# Building a binder for a zinc-finger transposase domain, mutation by mutation

The target is the transposase IS204/IS1001/IS1096/IS1165 zinc-finger domain-containing protein from Syntrophobacterales bacterium CG_4_8_14_3_um_filter_49_14.

Target sequence: MQLKTILNRVQKHSSFVYTDVRFVEGDPDEIEIDIRPRRGSRATCSGCGRRGASYDTLPARRFQFVPLWGILVFFVYPMRRVDCRRCGVTVEQVPWAEGKSPITTSYAWFLAG

Starting binder sequence: MDEKEDFREIIDELKEFLENEKNPKIKKIGKLLLKRMEEHGDEDSGEEWEAFQFLFQIIFQASKDNKDD

In silico complex, binder last:
């Protein structure tokens, strides 16, 4: 699989975009990746799976990804709440995590597409 | 097509991408990751290699999409 094909897979299946990448020197070193919703996308209700209007945006959270050879990797994303007509105000569902977990559970989802 | 040749082709393409990358932050991060993979990657676990590929995809996309994509 060529690099161009791999990169296109990530770009095409995302309602989210990666807006910044930072290297944070430390012990251990860290990489932070900012995620934001793609412009015009709507939040997905975690209760019923429908898209809804944005209610608000919570403070950014770090989600730990697979560490790579002594480097910790985090996604940094401010979760939205959705004003769901069926479920009320709920935290949005994102593809890389379940609920309030600080650890990504959807790593394979990003690779598989 | 996830053979040994695909692995080498991906590494070669990553090296070329980083040589041509104009964003110094992305270039530094990419070179660091590639160096770590070269130092440790002969213990091919599959999961770490896939995570490395995925992280590189994210870094590349972030470099492009920071231009108001």
């Amino acid at each position: 699989m060529q690099l161009k094909t791999i990169l296109n897979r990530v770009q095409k299946h995302s309602s989210f975009v990666y807006t910044d990448v930072r290297f944070v020197e430390g012990d251990p070193d860290e990489i932070e990746i900012d995620i934001r919703p793609r412009r015009g996308s709507r939040a997905t209700c975690s209760g019923c799976g429908r898209r809804g209007a944005s209610y608000d945006t919570l403070p950014a959270r770090r989600f730990q990804f697979v560490p790579l050879w002594g480097i910790l990797v985090f996604f940094v994303y401010p979760m939205r709440r959705v004003d769901c007509r069926r479920c009320g105000v709920t935290v949005e569902q994102v593809p890389w995590a379940e609920g309030k977990s600080p650890i990504t559970t959807s790593y394979a989802w990003f690779l598989a597409g | 097509m996830d053979e040994k040749e695909d692995f080498r082709e991906i590494i070669d393409e990553l090296k070329e991408f980083l040589e041509n990358e104009k964003n110094p932050k992305i270039k530094k991060i990419g070179k660091l990751l590639l160096k770590r993979m070269e130092e440790h990657g002969d213990e091919d676990s599959g999961e770490e290699w896939e995570a490395f590929q995925f992280l590189f995809q994210i870094i590349f996309q972030a470099s492009k999409d920071n231009k108001d994509d």

Every structure and every effect on binding described here was computed, by having a structure prediction model score the interface it proposed, and none was measured.

## p.Leu33Ile, p.Phe60Val and p.Asn66His

The first step changed Leu33 in the binder's second helix and Phe60 and Asn66 in its third. The model could not place the parent sequence reliably on the target, so no contacts can be assigned to the old residues. Computed binding stayed about level, and the parent sequence was kept. The new side chains had no dependable placement either, so the contacts cannot explain the result.

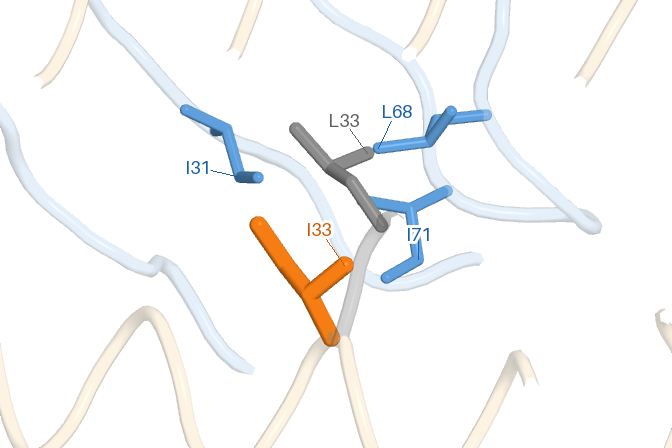
Close-up of p.Leu33Ile, with the old side chain in gray, the new one in orange and target residues Ile31, Leu68 and Ile71 in blue. These views use one predicted model apiece and draw its polar contacts as dashes; only those that persist from model to model count as bonds in the text.

## p.Glu50Met and p.Asp65Arg

Both mutations fell in the third helix. One replaced an acidic side chain with a nonpolar one, and the other reversed a charge. Neither old residue had a contact that could be trusted. The modelled interface was essentially unchanged, so neither mutation was carried forward. With the binder still not placed reliably, the structure gives no reason.

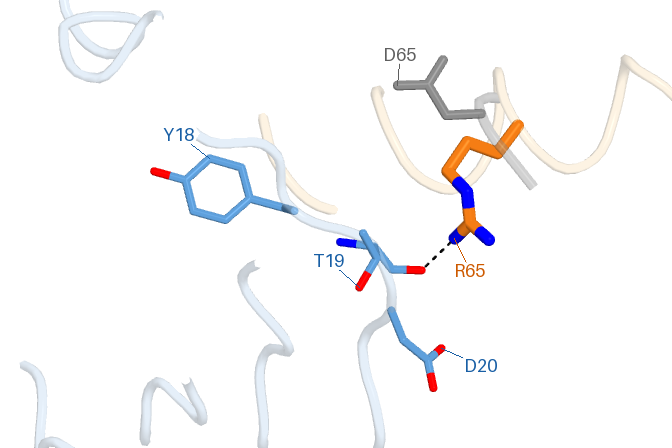
Close-up of p.Asp65Arg, with the old binder laid onto the new pose and target residues Tyr18, Thr19 and Asp20 shown.

## p.Ile58Leu and p.Gln61Glu

This step also stayed in the third helix. Ile58 became Leu, a nonpolar residue of the same size but different shape, and Gln61 gained a negative charge. The old contacts were again unknown. No real change in binding was predicted, and the parent sequence stood. The new residues could not be assigned partners on the target.

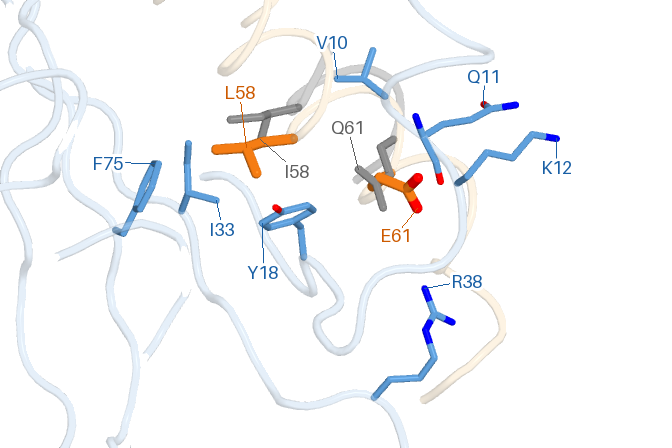
Close-up of p.Ile58Leu and p.Gln61Glu, with target residues Val10, Gln11, Lys12, Tyr18, Ile33, Arg38 and Phe75 shown.

## p.Ile58Val and p.Ala62Ile

Position 58 was changed again, this time to Val, together with Ala62 one helical turn further along. Neither old residue had a reliable contact. The modelled interface improved by a large margin, and both mutations entered the parent sequence. The binder now had a confident placement: Val58 lay against the target's Tyr18 and Ile33, and Ile62 against Tyr18, Asp20 and Val21. The larger nonpolar side chain at 62 probably helped to cover this surface, but the step does not separate its effect from that of Val58.

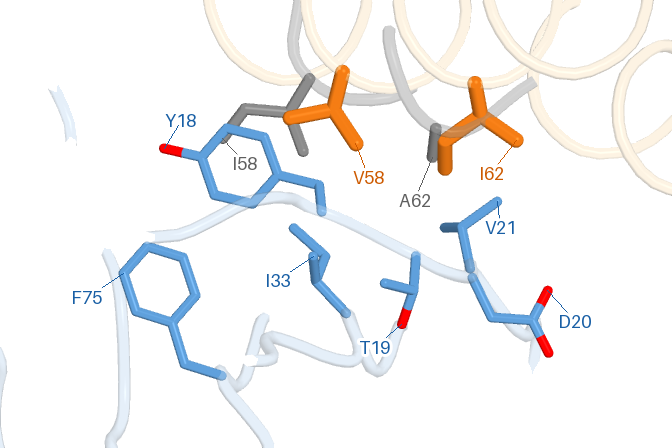
Close-up of p.Ile58Val and p.Ala62Ile, with target residues Tyr18, Thr19, Asp20, Val21, Ile33 and Phe75 shown.

## p.Asn20Glu and p.Asp65Met

Asn20, in the first helix, and Asp65, in the third, had no lasting contact with the target. Swapping them for Glu and Met left computed binding about where it was, and the parent sequence did not change. Glu20 still met nothing, while Met65 only grazed the target's Tyr18. Both positions probably lie too far from the main contacts to matter much.

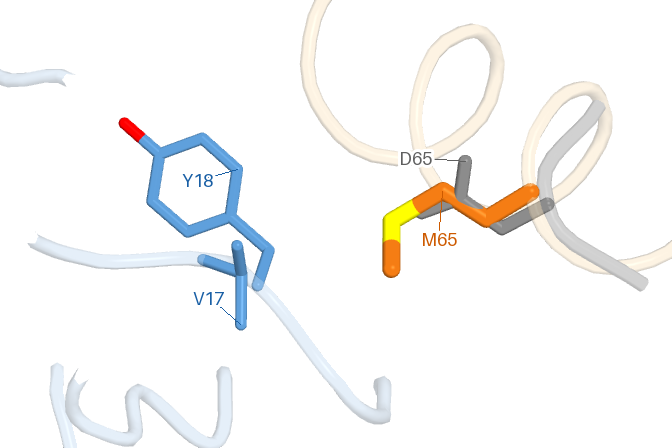
Close-up of p.Asp65Met, with target residues Val17 and Tyr18 shown.

## p.Glu9Thr, p.Leu32Val, p.His40Gln and p.Glu48Asp

In the parent sequence, Glu9 lightly touched the target's Met1, and Leu32 packed against Phe23, Ile31 and Ile71. His40 lay on Trp69, and Glu48 on Leu68 and Trp69. With all four mutated, the prediction was neither a gain nor a loss, and none was kept. Thr9 lost its contact, Val32 kept only Phe23, and Gln40 and Asp48 both stayed on Trp69. Elsewhere, the binder's Arg36 formed a salt bridge with the target's Asp29, while its Leu55 let go of Ile31. These gains and losses may have offset one another.

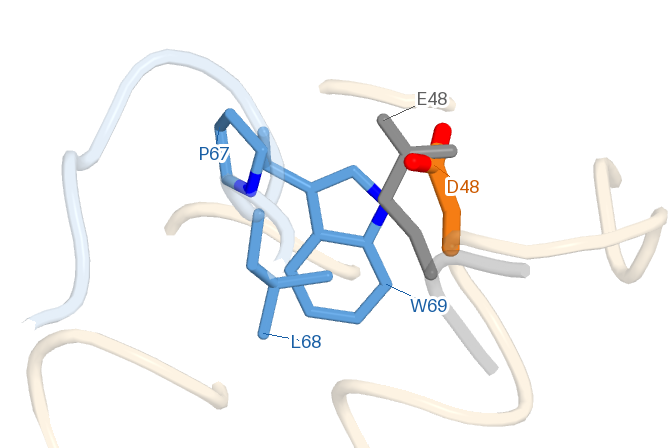
Close-up of p.Glu48Asp, with target residues Pro67, Leu68 and Trp69 shown.

## p.Glu50Gln, p.Leu55Gly and p.Phe56Tyr

All three residues sit in the third helix. Glu50 had no steady partner, Leu55 was buried among the target's Ile31, Ile33, Leu68 and Val73, and Phe56 touched Leu3. Together the mutations were expected to make a much weaker binder, and the parent sequence was retained. Gly55 touched nothing, Gln50 remained without a partner, and Tyr56 moved to Leu7. Glycine has no side chain to fill the space Leu55 had occupied, which is a likely contributor, though the other two changes were not tested apart from it.

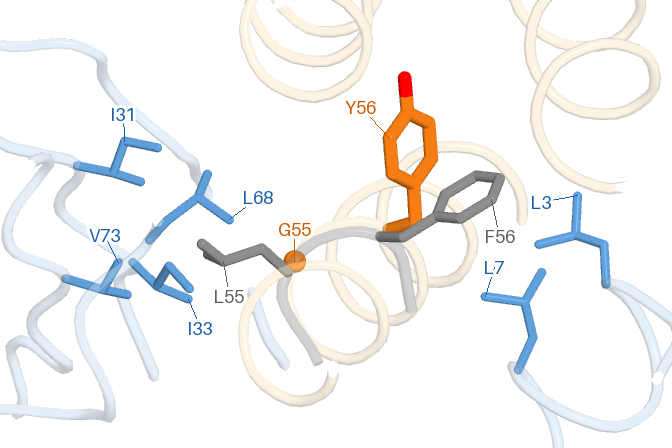
Close-up of p.Leu55Gly and p.Phe56Tyr, with target residues Leu3, Leu7, Ile31, Ile33, Leu68 and Val73 shown.

## p.Ile10Tyr and p.Phe54Trp

Ile10, in the first helix, rested on the target's Leu3. Phe54, in the third, packed among Tyr18, Phe65 and Phe75. Replacing them with Tyr and Trp produced no clear shift in computed binding, so the parent sequence remained. Both new residues kept the partners of the old ones. Trp is also aromatic and nonpolar, which may be why it was tolerated at 54.

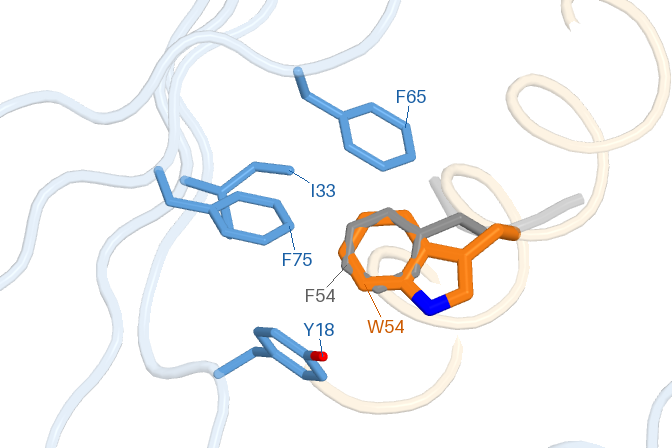
Close-up of p.Phe54Trp, with target residues Tyr18, Ile33, Phe65 and Phe75 shown.

## p.Ile29Val, p.His40Asn and p.Ala51Val

Ile29, in the second helix, packed against the target's Val21 and Phe23. His40, in the same helix, lay on Trp69, and Ala51, in the third, met Val66. This trio was predicted to improve binding, and all three mutations were carried forward. Val29 kept its partners and added Arg22 and Ile31, Asn40 stayed on Trp69, and Val51 reached Leu68 as well as Val66. The extra nonpolar bulk at 51 may have contributed, but the three effects cannot be separated.

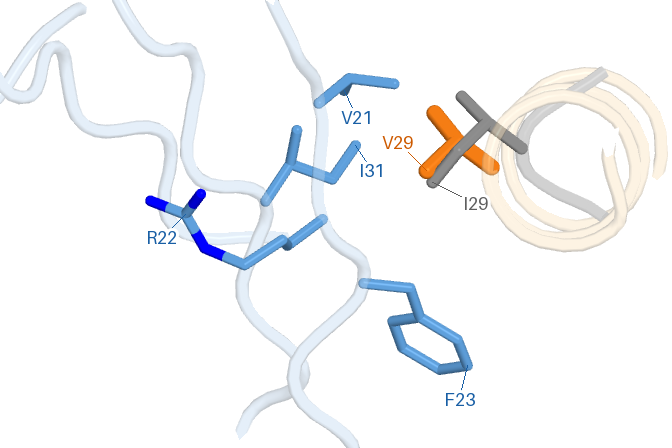
Close-up of p.Ile29Val, with target residues Val21, Arg22, Phe23 and Ile31 shown.

## p.Lys4Met, p.Met37Ala, p.Asp44Val and p.Gln57Asn

The binder's Lys4, in the first helix, and Asp44, in the loop between the second and third, had no lasting contacts. Met37 packed against the target's Trp69, and Gln57 against Val10. With these four mutations the modelled interface improved again, and all of them joined the parent sequence. Val44 now met Trp69, as did the unmutated Phe7, and Ala37 held on to it. Met4 still touched nothing, and Asn57 only brushed Gln11. Exchanging a charge for a nonpolar side chain at 44 plausibly suited the aromatic Trp69, though no single mutation can claim the gain.

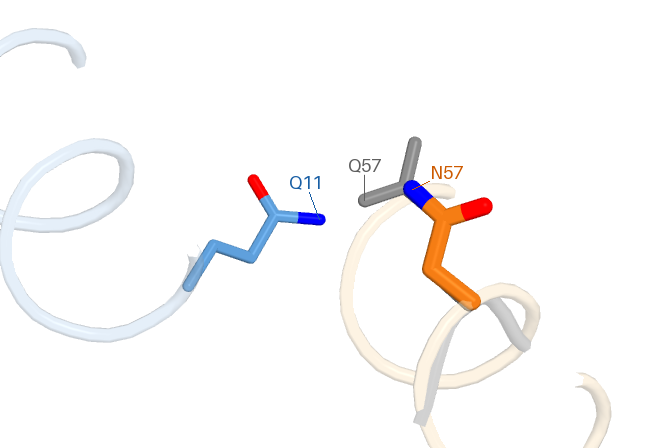
Close-up of p.Gln57Asn, with the old binder laid onto the new pose and target residue Gln11 shown.

## p.Lys25Asn, p.Glu50Met and p.Gln61Glu

Lys25, in the second helix, formed a salt bridge with the target's Asp20. Glu50 packed against the target's Lys4 and used its side chain to hydrogen-bond that residue's backbone. Gln61 had no steady contact. Computed binding held roughly constant, leaving the parent sequence in place. Asn25 made only light contact with Asp20 and Val21, Met50 packed on Leu3 and Lys4, and Glu61 stayed free. The new nonpolar contact at 50 may have made up for the lost polar ones.

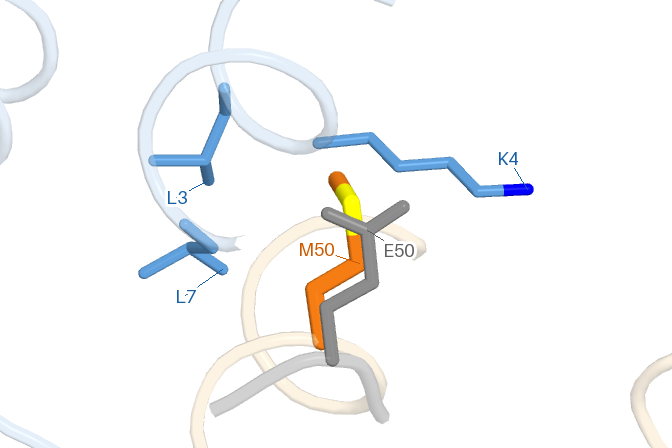
Close-up of p.Glu50Met, with target residues Leu3, Lys4 and Leu7 shown.

## p.Glu48Gln, p.Val51Trp and p.Phe54Arg

Glu48 packed against the target's Leu68 and Trp69, and Val51 against Val66 and Leu68. Phe54 sat among Val10, Gln11, Tyr18, Phe65 and Phe75. The combination was predicted to impair binding, and it was dropped. The binder settled differently on the target. Gln48 kept its contacts and Trp51 added Phe65, but Arg54 left its old partners for Phe110 and Leu111, hydrogen-bonding the backbone of Leu111. A charged side chain was probably a poor match for the mostly nonpolar site that Phe54 had filled.

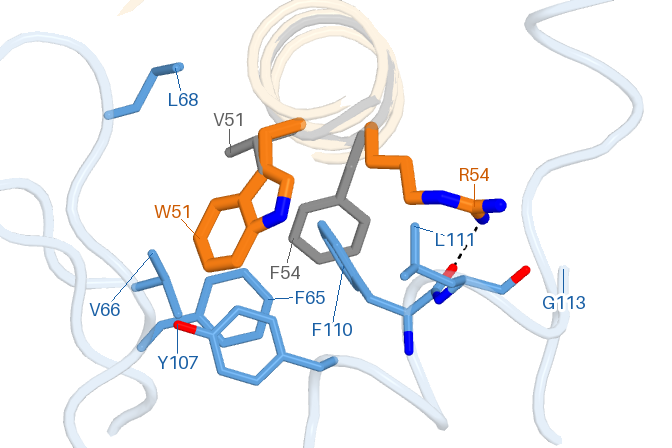
Close-up of p.Phe54Arg and p.Val51Trp, with the old binder laid onto the new pose and target residues Phe65, Val66, Leu68, Tyr107, Phe110, Leu111 and Gly113 shown.

## p.Leu32Met and p.Ile62Asp

Leu32 packed against the target's Phe23, Ile31 and Ile71, and Ile62 against Tyr18, Thr19, Asp20 and Val21. Changing both gave a large predicted loss, and the parent sequence was kept. Met32 held only Phe23, while Asp62 made faint contact with Tyr18 and Thr19. Putting a charge where a nonpolar side chain had packed is the likelier cause, although Met32 was not tested alone.

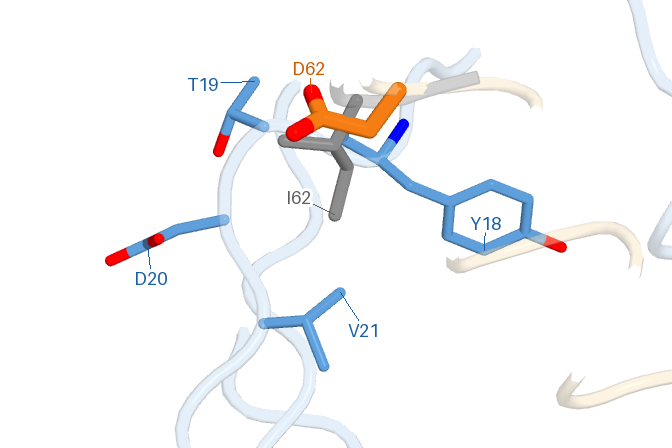
Close-up of p.Ile62Asp, with target residues Tyr18, Thr19, Asp20 and Val21 shown.

## p.Arg36Asn, p.Glu48Tyr, p.Gln53Tyr and p.Phe54Ile

Arg36, in the second helix, paired with the target's Asp29, hydrogen-bonded the backbone of Trp69 and packed on Trp69 and Ile71. Glu48 touched Leu68 and Trp69, Gln53 had no steady partner, and Phe54 filled its usual site. The modelled interface deteriorated sharply, and nothing was carried forward. The pose moved. Asn36 kept the backbone hydrogen bond and Ile71 but not the salt bridge, Tyr48 kept both partners, Tyr53 grazed Leu7, and Ile54 retained only Val10 and Phe65. The lost charge at 36 and the lost aromatic ring at 54 are both plausible causes, and this step cannot rank them.

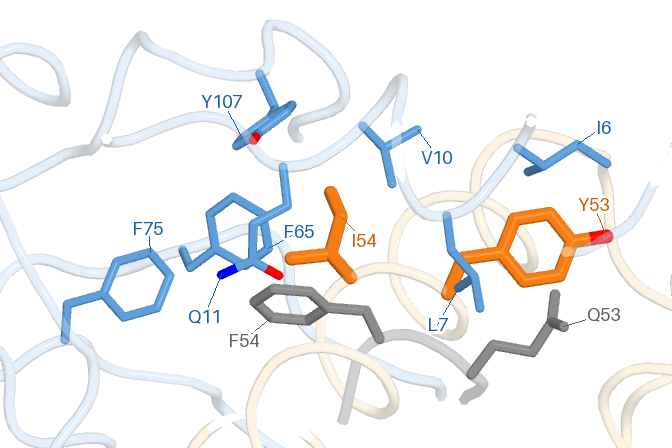
Close-up of p.Phe54Ile and p.Gln53Tyr, with target residues Ile6, Leu7, Val10, Gln11, Phe65, Phe75 and Tyr107 shown.

## p.Leu32Val and p.Ile59Met

Leu32 still packed against the target's Phe23, Ile31 and Ile71, and Ile59, in the third helix, against Val21. After both mutations the predicted binding was much the same, so the parent sequence was left alone. Val32 kept Phe23 only, and Met59 just reached Val21. Both replacements were nonpolar, which may explain why the thinner contacts cost little.

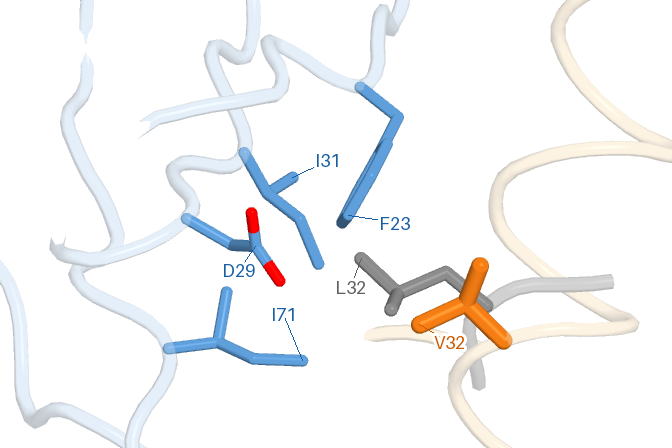
Close-up of p.Leu32Val, with target residues Phe23, Asp29, Ile31 and Ile71 shown.

## p.Phe7Gln, p.Leu33Ala, p.Arg36His and p.Ile62Arg

Phe7, in the first helix, lay on the target's Trp69, and Leu33 on Ile31. Arg36 held Asp29, Trp69 and Ile71, and Ile62 covered Tyr18 through Val21. Computed binding went down steeply with all four replaced, and the parent sequence stayed. The model no longer placed the binder with confidence, so the new residues have no contacts to report. Several anchoring side chains were lost at once, which probably explains the size of the drop but not each one's share.

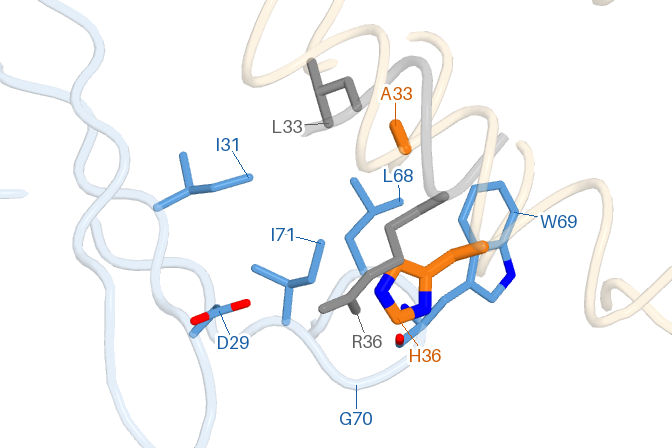
Close-up of p.Arg36His and p.Leu33Ala, with target residues Asp29, Ile31, Leu68, Trp69, Gly70 and Ile71 shown.

## p.Val29Leu and p.Glu50Arg

Val29 packed against the target's Val21, Arg22, Phe23 and Ile31, and Glu50 was engaged with Lys4. The pair was expected to be a weaker binder, and neither mutation was kept. Leu29 lost only Arg22, whereas Arg50 had no lasting contact at all. A positive charge near the target's Lys4 was probably unwelcome, though Leu29 may have played a part.

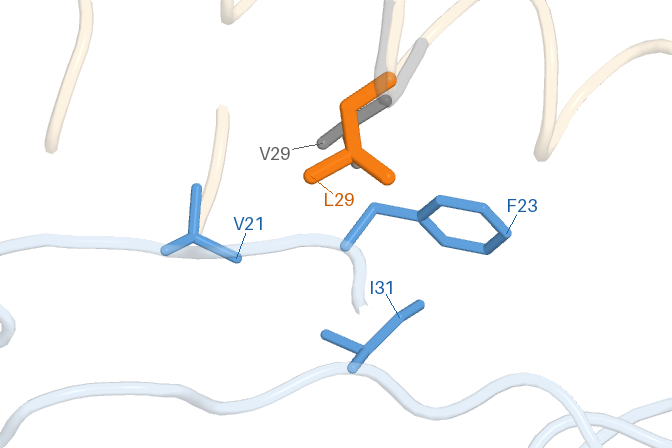
Close-up of p.Val29Leu, with the old binder laid onto the new pose and target residues Val21, Phe23 and Ile31 shown.

## The best design

The best design was the parent sequence left by the step that introduced Met4, Ala37, Val44 and Asn57. It also carried Val58, Ile62, Val29, Asn40 and Val51, and was predicted to bind far better than the starting sequence.

Final binder sequence: MDEMEDFREIIDELKEFLENEKNPKIKKVGKLLLKRAEENGDEVSGEEWEVFQFLFNVIFQISKDNKDD

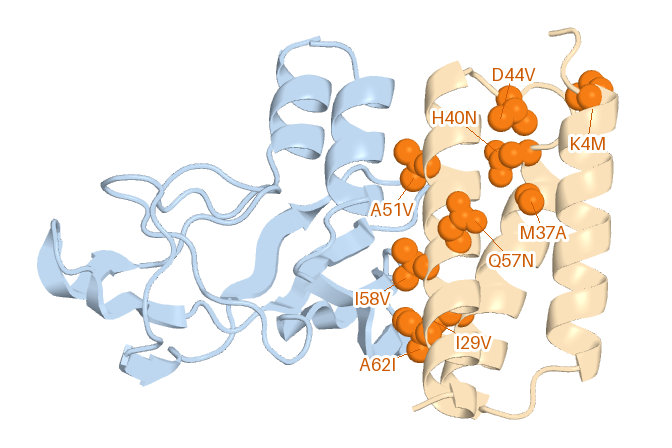
The whole final complex, with the target in pale blue, the binder in pale orange and the side chains that differ from the start as orange spheres.

## What this target wants from a binder

The predictions favor nonpolar side chains along two helices. In the second, Val29, Leu32 and Leu33 cover the target's Val21, Phe23 and Ile31. Position 32 tolerated Val twice. In the third, Val51, Leu55, Val58, Ile59 and Ile62 extend the nonpolar surface. Position 62 appears to want a nonpolar residue: Asp and Arg each came with a large predicted loss, though always alongside other mutations. Glycine at 55 also looks best avoided, with the same caution.

Position 54 seems to call for an aromatic side chain. Trp was tolerated, while Arg and Ile appeared in combinations that lost ground.

Polar contacts matter in fewer places. Arg36 suits the target's Asp29 and Trp69, and both combinations that replaced it fared much worse. At position 50, near the target's Lys4, Glu or Met was acceptable, but Arg came with a loss. The salt bridge from Lys25 to Asp20 seems dispensable.

The target's Trp69 accepts varied neighbors, including Phe7, Ala37, Asn40, Val44 and Glu48. Changes at 20, 61 and 65 made little predicted difference, so the predictions favor spending effort on the nonpolar core and Arg36 first.